Comparing antibody variants against a helix-turn-helix protein

The target is a helix-turn-helix domain-containing protein from Streptomycetaceae: MSRAQLTGLAAPKHRKLATAQELADYCGVPLATVYQWSHRGGGPRMIKVGRHLRARWEDIERWLDEQAIDAA

The starting antibody Fv is numbered sequentially along each chain, with H: marking heavy-chain residues, L: light-chain residues and no prefix the target's: VH: EVQLVQSGAEVKKPGESLKISCKGSGYNFRVYIIGWVRQMPGKGLEWMGIIIPRLDETRYSPSFQGQVTISADKSITTAYLQWSSLKASDTAMYYCARIRPLIGSGALDLWGQGTLVTVSS VL: DIVMTQTPLSSPVTLGQPASISCRSSQSLVYKDGKNVLSWLQQRPGQPPRLLIYEASNRFSGVPDRFSGSGAGTDFTLKISRVEAEDVGVYYCMQNKELPKTFGGGTKVEIK

The two are predicted to dock like this:
Amino acid sequence: MSRAQLTGLAAPKHRKLATAQELADYCGVPLATVYQWSHRGGGPRMIKVGRHLRARWEDIERWLDEQAIDAA
Amino acid sequence: EVQLVQSGAEVKKPGESLKISCKGSGYNFRVYIIGWVRQMPGKGLEWMGIIIPRLDETRYSPSFQGQVTISADKSITTAYLQWSSLKASDTAMYYCARIRPLIGSGALDLWGQGTLVTVSS
Amino acid sequence: DIVMTQTPLSSPVTLGQPASISCRSSQSLVYKDGKNVLSWLQQRPGQPPRLLIYEASNRFSGVPDRFSGSGAGTDFTLKISRVEAEDVGVYYCMQNKELPKTFGGGTKVEIK
Repeated sequence: MSRAQLTGLAAPKHRKLATAQELADYCGVPLATVYQWSHRGGGPRMIKVGRHLRARWEDIERWLDEQAIDAA
Repeated sequence: EVQLVQSGAEVKKPGESLKISCKGSGYNFRVYIIGWVRQMPGKGLEWMGIIIPRLDETRYSPSFQGQVTISADKSITTAYLQWSSLKASDTAMYYCARIRPLIGSGALDLWGQGTLVTVSS
Repeated sequence: DIVMTQTPLSSPVTLGQPASISCRSSQSLVYKDGKNVLSWLQQRPGQPPRLLIYEASNRFSGVPDRFSGSGAGTDFTLKISRVEAEDVGVYYCMQNKELPKTFGGGTKVEIK
């Protein structure tokens, strides 16, 4: 990894991981829906950090682009 | 709190231009899609087209391609419908509605109050 | 285009009695995820439409449980178990499987 990737210098907005609640709020869905996505699929790519669901903001944005295309 | 608020009623003459607005509030405008629906006096609902704000893409029903322009300004969470030259046959109620892209439904889960456009000489 | 055909055109109903509205599509509304992408809308006199049912059978938030949707594929039904005065209006089905999105012609529910 480059030092910039490790330190976040000049990093894109996607360096932070979203919590399940942040994802729910951003998308305007109930938190339960985010957990259903994790359990059954159908949401953005998610990862577990310990017991907690997380998602990269870049994965959330890419998934939202795909959802918008599909809904059109 | 979550709402779409449209611009007020318009009385116009044939040949005039018009741009009506639909402002979304109380939700993340970038997540959702805005569609425009026409209802001619005493008639049913007709799909006009959409704007996908996050992609800055517009798609029209074939019946309306070249007849209207749909656009959005994300900085003020507003979608627009505009005519360069109105016709009497454009007299109708125009609704904006929010398209639900998540959970695979595409449902119109939020509607504006409508903008009545009257075009007469 | 997917053609949506509603019946009846008008449904006069005695207060407290049930109403049933049919919607048929010219093509299957089953999307790639197995869900039926069919919505029901209500338009009360002088008001904008509002969503009642999505995905054929799911009641939208705030919609009374006397409204229910059923059906799959090409054949769908909206039922009102006990019609109330506030249910007067025009009901539309809508497909969102493909562009252009299309609506049924509407069914007017009125009290006789």

Every structure and outcome here is a computer's prediction about the interface, and none was measured in a lab.

What does H:I52F, in CDR-H2, do to the starting design?

Result: The candidate scores far below the start. H:Ile52 only grazes the target's Ala68 and Ala72, and with phenylalanine there the complex cannot be placed reliably. A rigid ring may need more room than these small alanines leave. The start remains the running best.

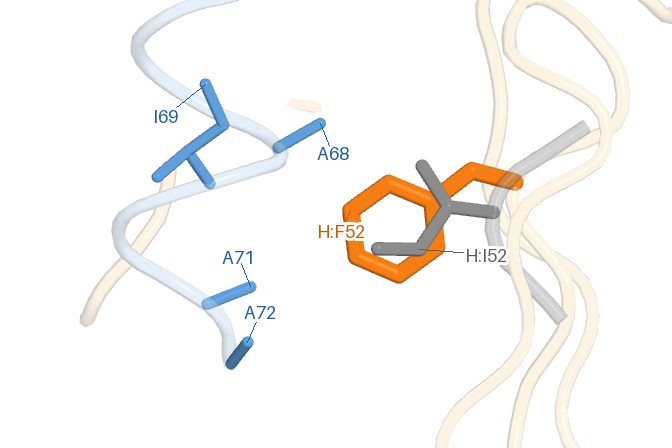
H:I52F beside Ala68, Ile69, Ala71 and Ala72, with the old side chain gray, the new one orange and target residues blue. Throughout, dashed lines are the polar contacts of just the one model drawn; the text goes by what most predictions agree on, which may be fewer bonds.

How does H:R30Y fare in CDR-H1?

Result: It scores about level with the start and is not kept. H:Arg30 makes a hydrogen bond to Tyr26 and a salt bridge with Glu61, whereas tyrosine merely brushes both. Those polar contacts apparently contribute little.

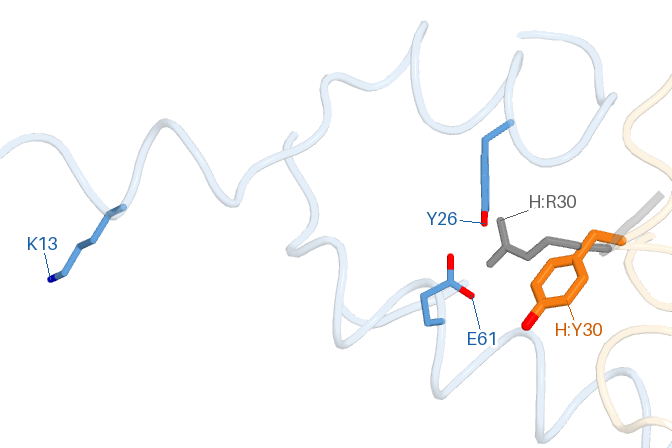
H:R30Y near the target's Lys13, Tyr26 and Glu61.

What happens with H:L102F in CDR-H3?

Result: This candidate scores far above the start and becomes the running best. Leucine rests against Cys27, Trp63 and Gln67. Phenylalanine keeps Cys27 and Trp63 and trades Gln67 for Val29, Trp37 and Leu64, while neighboring H:Ile103 also reaches Trp37. The broad ring probably fills this hydrophobic, tryptophan-lined patch more completely.

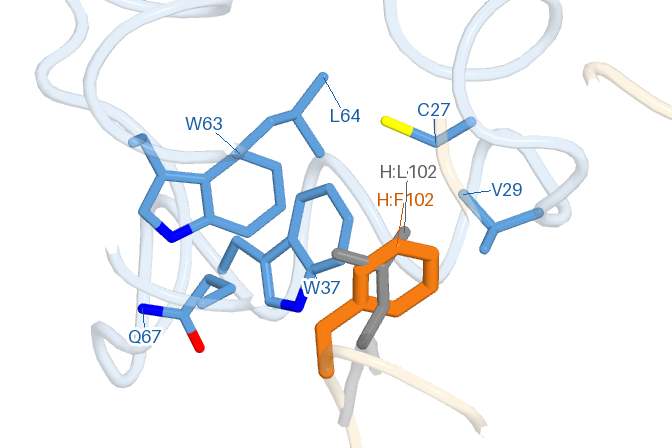
H:L102F among Cys27, Val29, Trp37, Trp63, Leu64 and Gln67.

With H:Phe102 in place, what does H:S105Y do further along that loop?

Result: The outcome is roughly a tie, so serine stays. H:Ser105 skims Gln67 and Ala71, and tyrosine skims Gln67 and Asp70. The larger side chain seems to find no surface to settle against.

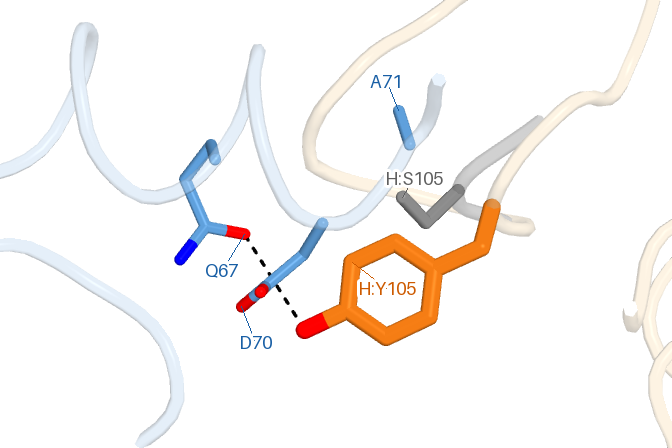
H:S105Y near Gln67, Asp70 and Ala71, with the old binder laid onto the new pose.

What about H:Y32L/L:Y31K, which replaces a tyrosine in each chain's first CDR?

Result: The pair scores far below the running best. H:Tyr32 hydrogen-bonds to the backbone of Cys27, while leucine, lacking a hydroxyl, makes no lasting contact. L:Lys31 turns a faint touch on Asp70 into a salt bridge. Other contacts rearrange, with H:Val31 leaving Tyr26 and H:Ile103 leaving Thr33. The lost hydrogen bond is a plausible cause, but neither substitution is tested alone.

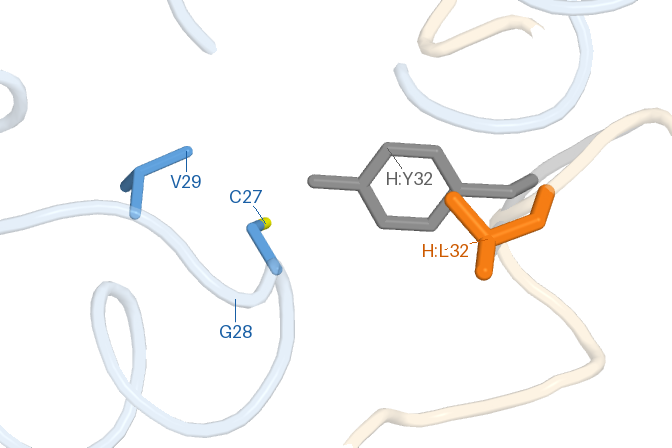
H:Y32L beside the target's Cys27, Gly28 and Val29.

How does H:I99D, in CDR-H3, compare?

Result: It lands far below the running best. H:Ile99 has only a glancing contact with Ala71, yet aspartate leaves no dependable model of the complex. So small a contact hardly explains that. Perhaps a charge is costly in this spot, or it disturbs the loop's shape.

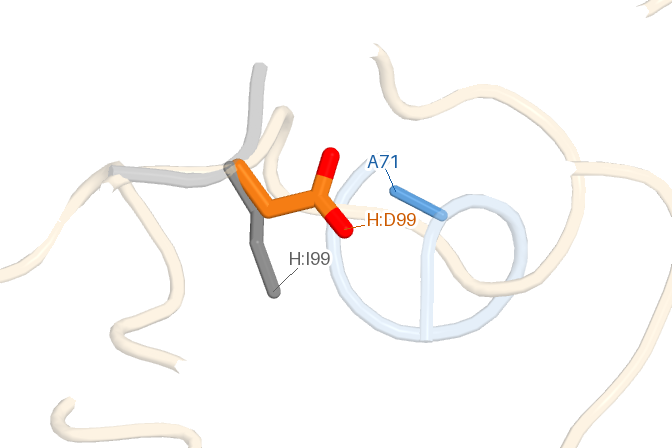
H:I99D near Ala71, with the variant laid onto the earlier design's pose.

What does H:I52F do now that H:Phe102 is present?

Result: Again it scores far below the running best. Isoleucine's light contacts with Ala68 and Ala72 give way to an uncertain placement of the antibody. Better packing in CDR-H3 does not appear to compensate for a ring here.

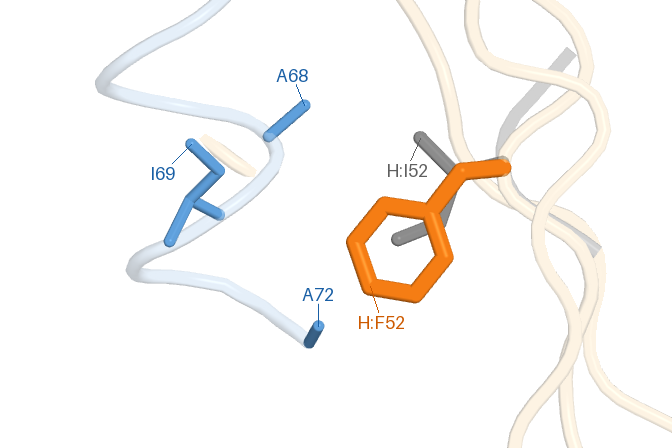
H:I52F near Ala68, Ile69 and Ala72, overlaid on the earlier design's pose.

What follows from H:P101I, right beside H:Phe102?

Result: The candidate scores below the running best. Proline lies against Gln67, whereas isoleucine meets Leu64 and Ala68, and the antibody shifts on the target. H:Val31, H:Ile52 and H:Leu55 pick up contacts, but H:Tyr32 loses its hydrogen bond to Cys27 and H:Ile33 leaves Ala68. Proline restricts the backbone and may hold the loop in a useful shape.

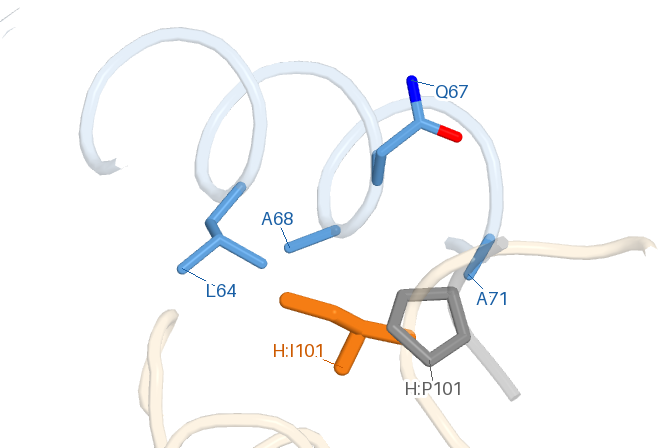
H:P101I with Leu64, Gln67, Ala68 and Ala71.

Where does H:R54K/H:P101I place, with a CDR-H2 substitution added?

Result: Far below the running best. Lysine preserves the salt bridges of H:Arg54 with Glu61 and Asp65, but loses its hydrogen bond to the Glu61 backbone and its contact with Ala68. H:Ile101 touches Leu64, Gln67 and Ala68, and the H:Tyr32 hydrogen bond disappears again. Since the drop exceeds that of H:P101I alone, arginine probably supplies something beyond positive charge.

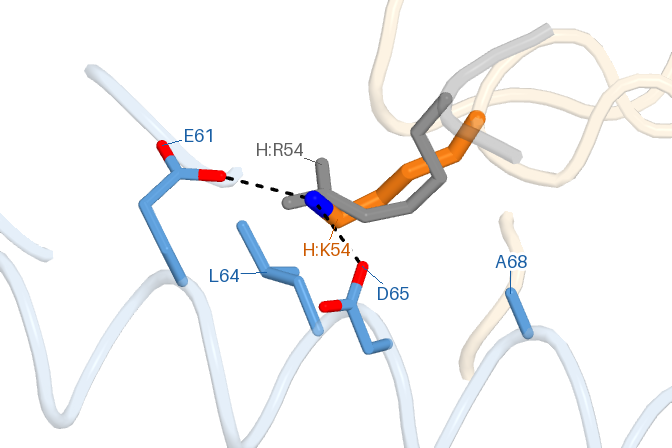
H:R54K facing Glu61, Leu64, Asp65 and Ala68.

What is the effect of H:R59P/H:S105D?

Result: Together they score far below the running best. H:Arg59 had rested on Ala72, with H:Ser105 just reaching Gln67 and Ala71, and the variant yields no trustworthy arrangement. Proline could distort the backbone at the end of CDR-H2, or aspartate could repel nearby Asp70. This candidate cannot separate the two.

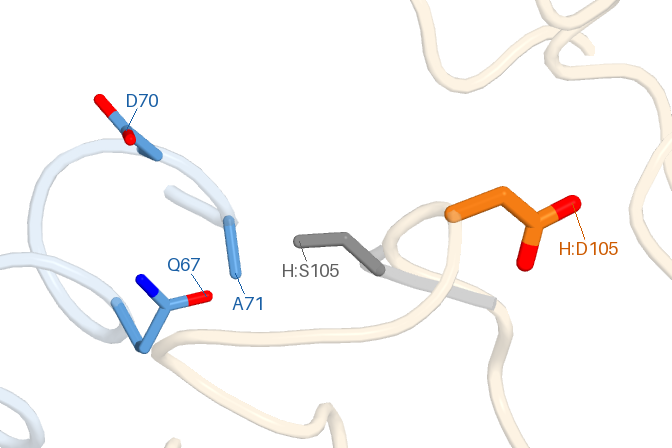
H:S105D near Gln67, Asp70 and Ala71, overlaid on the earlier design's pose.

How does H:I33L/L:D33K, spanning CDR-H1 and CDR-L1, turn out?

Result: It scores above the running best, and both substitutions are carried forward. H:Ile33 contacted Ala68, and leucine extends to Ala71 and Ala72 as well. L:Asp33 had no consistent partner, while lysine brushes Gly41 and Gly42. H:Ile52 also settles onto Ala68 and Ala72, and L:Lys32 onto Asp70. A closer fit over the alanines may help, as may more positive charge near an acidic helix, but the credit belongs to the pair.

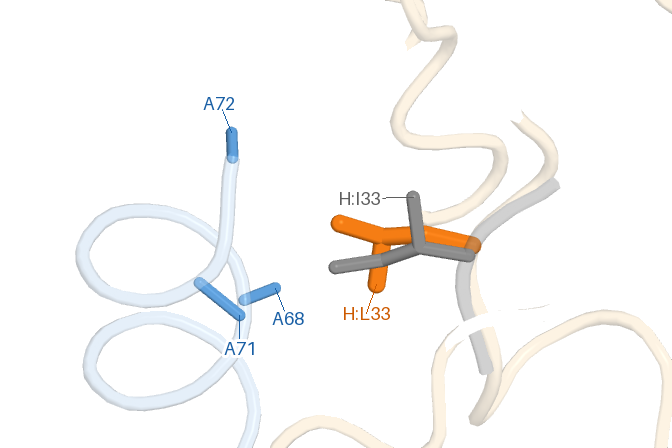
H:I33L alongside Ala68, Ala71 and Ala72.

Does L:L99S, in CDR-L3, change anything?

Result: It scores about the same as the running best, which keeps its leucine. Either side chain only grazes Ala72, and an added contact between H:Ile103 and Val29 brings no evident benefit. This light-chain position looks peripheral.

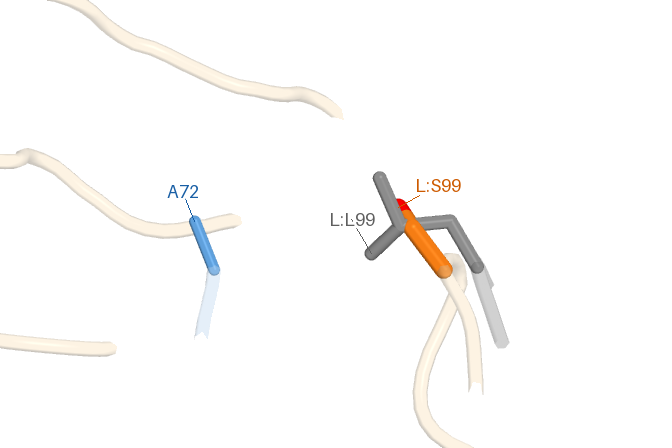
L:L99S near Ala72, with the old binder laid onto the new pose.

What happens when H:L33W puts tryptophan opposite the alanines?

Result: The candidate falls far below the running best. Tryptophan retains Ala68 and Ala71 but exchanges Ala72 for Gln67, and the antibody moves. H:Ile50 and H:Ile52 both lose Ala72, and H:Leu55 loses Ile69. The bulky indole likely props CDR-H2 away from the target's C-terminal end.

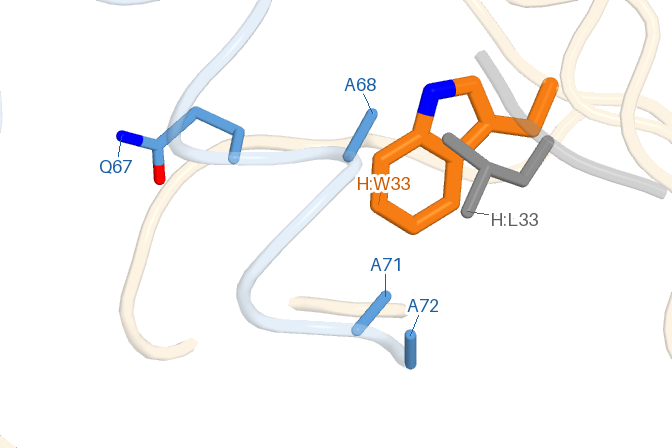
H:L33W with Gln67, Ala68, Ala71 and Ala72.

How does the combination H:L55K/H:P101I do?

Result: It scores below the running best. H:Leu55 covered Asp65 and Ile69, while lysine keeps only Ile69 and forms no salt bridge with the aspartate. H:Ile101 contacts Ala71 where proline contacted Gln67, and H:Ile52 loses its hold on Ala68 and Ala72. H:P101I was unfavorable alone in an earlier background, so the lysine's share is unclear.

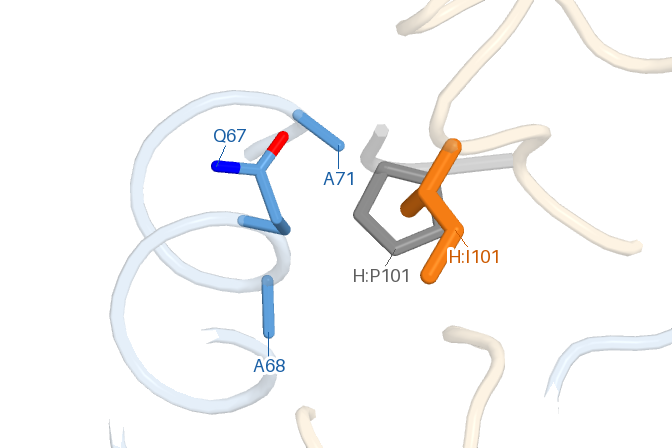
H:P101I near Gln67, Ala68 and Ala71.

What does H:I99V, which shortens the side chain by one carbon, bring?

Result: This candidate scores above the running best and takes its place. Valine touches Ala71 as lightly as isoleucine did, so the direct contact does not explain the gain. Further along, H:Ile103 gains a contact with Gly42 and a hydrogen bond from its backbone to Gln67, while H:Phe102 gives up Leu64. A smaller residue that is still nonpolar may let CDR-H3 seat itself better.

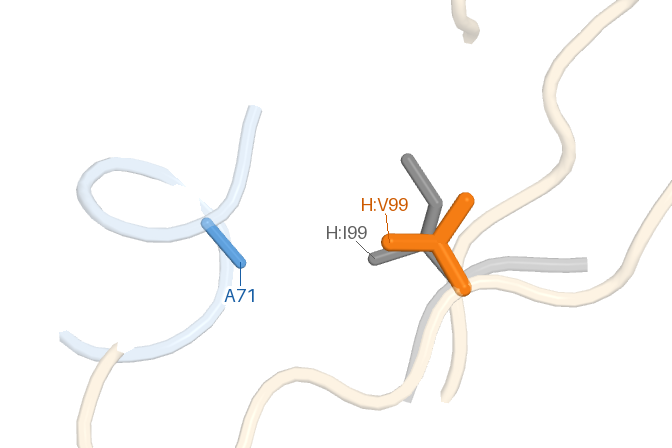
H:I99V next to the target's Ala71.

With H:Val99 in the loop, how does H:P101I behave?

Result: It still scores below the running best. Isoleucine lies on Gln67 as proline does, and H:Phe102 regains Leu64. However, H:Ile103 loses Trp37 and Gly42, and H:Ile52 loses Ala68. This again suggests that proline matters through how it positions other residues.

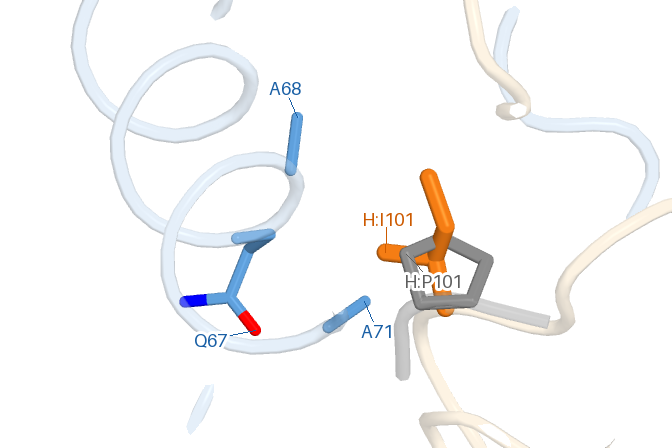
H:P101I near Gln67, Ala68 and Ala71, with the old binder laid onto the new pose.

What comes of H:R54F in CDR-H2?

Result: It scores far below the running best. Arginine pairs with Glu61 and Asp65, hydrogen-bonds to the Glu61 backbone and lies along Leu64 and Ala68. Phenylalanine gives no credible placement of the complex, probably because a nonpolar ring cannot replace those polar interactions.

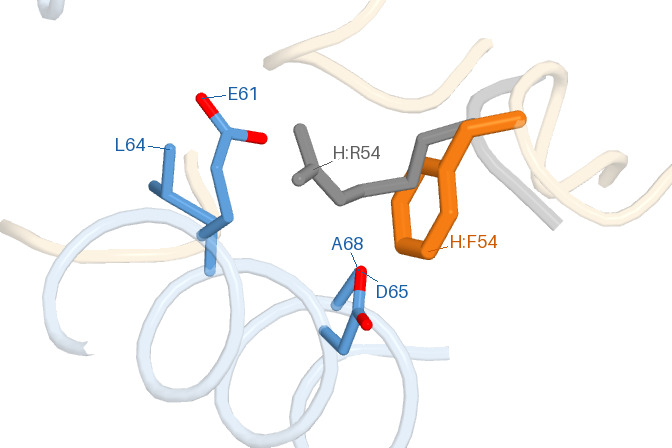
H:R54F near Glu61, Leu64, Asp65 and Ala68, overlaid on the earlier design's pose.

How does H:L33W fare alongside H:Val99?

Result: Once more it comes in far below the running best. Leucine sits on Ala68 and Ala72, whereas tryptophan meets Gln67, Ala68 and Ala71. H:Ile50 and H:Ile52 again lose Ala72, and H:Asn28 loses its hydrogen bond to the Tyr26 backbone. Excess bulk remains the likely reason.

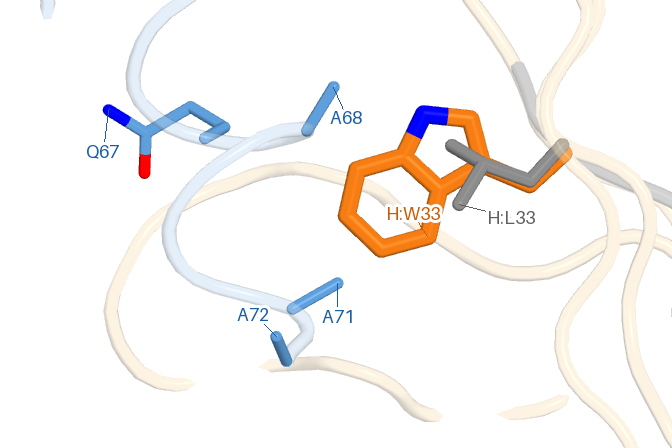
H:L33W beside Gln67, Ala68, Ala71 and Ala72.

The best design overall carries H:I33L/H:I99V/H:L102F/L:D33K, scores far above the start and has a confidently predicted interface: VH: EVQLVQSGAEVKKPGESLKISCKGSGYNFRVYLIGWVRQMPGKGLEWMGIIIPRLDETRYSPSFQGQVTISADKSITTAYLQWSSLKASDTAMYYCARVRPFIGSGALDLWGQGTLVTVSS VL: DIVMTQTPLSSPVTLGQPASISCRSSQSLVYKKGKNVLSWLQQRPGQPPRLLIYEASNRFSGVPDRFSGSGAGTDFTLKISRVEAEDVGVYYCMQNKELPKTFGGGTKVEIK

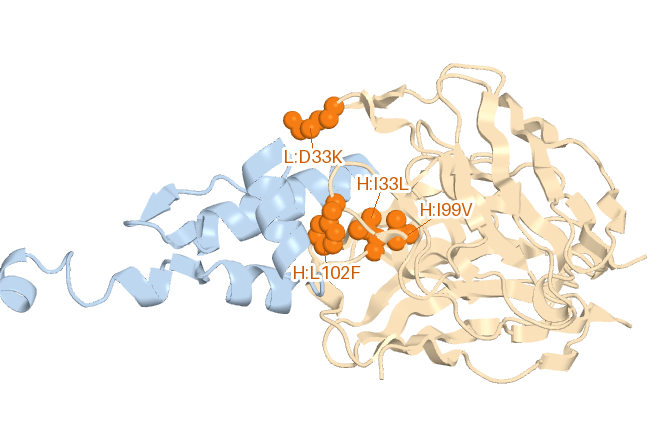
The whole final complex, with the target pale blue, the binder pale orange and side chains that differ from the start as orange spheres.

Against this target, the predictions favor an aromatic ring, H:Phe102, in the hydrophobic patch of Cys27, Val29, Trp37 and Trp63. Around it they prefer rigid H:Pro101 and small, nonpolar H:Val99, with H:Ile103 reaching Trp37, Gly42 and Gln67. Opposite Glu61 and Asp65 they favor H:Arg54, which combines charge, hydrogen bonding and packing. The stretch from Ala68 to Ala72 suits medium-sized aliphatic side chains: H:Leu33, H:Ile50, H:Ile52 and H:Leu55.

Polar contacts complete the modelled interface. H:Asn28 and H:Tyr32 hydrogen-bond to the backbone of Tyr26 and Cys27 respectively, L:Tyr31 and L:Lys32 engage Asp70, and L:Lys101 bonds to the backbone of Ala72. H:Leu33 and L:Lys33 are supported over the starting residues only as a pair, while H:R30Y, H:S105Y and L:L99S make little difference. The predictions argue against large rings at H:33 and H:52, a negative charge at H:99, isoleucine in place of H:Pro101, and giving up H:Arg54.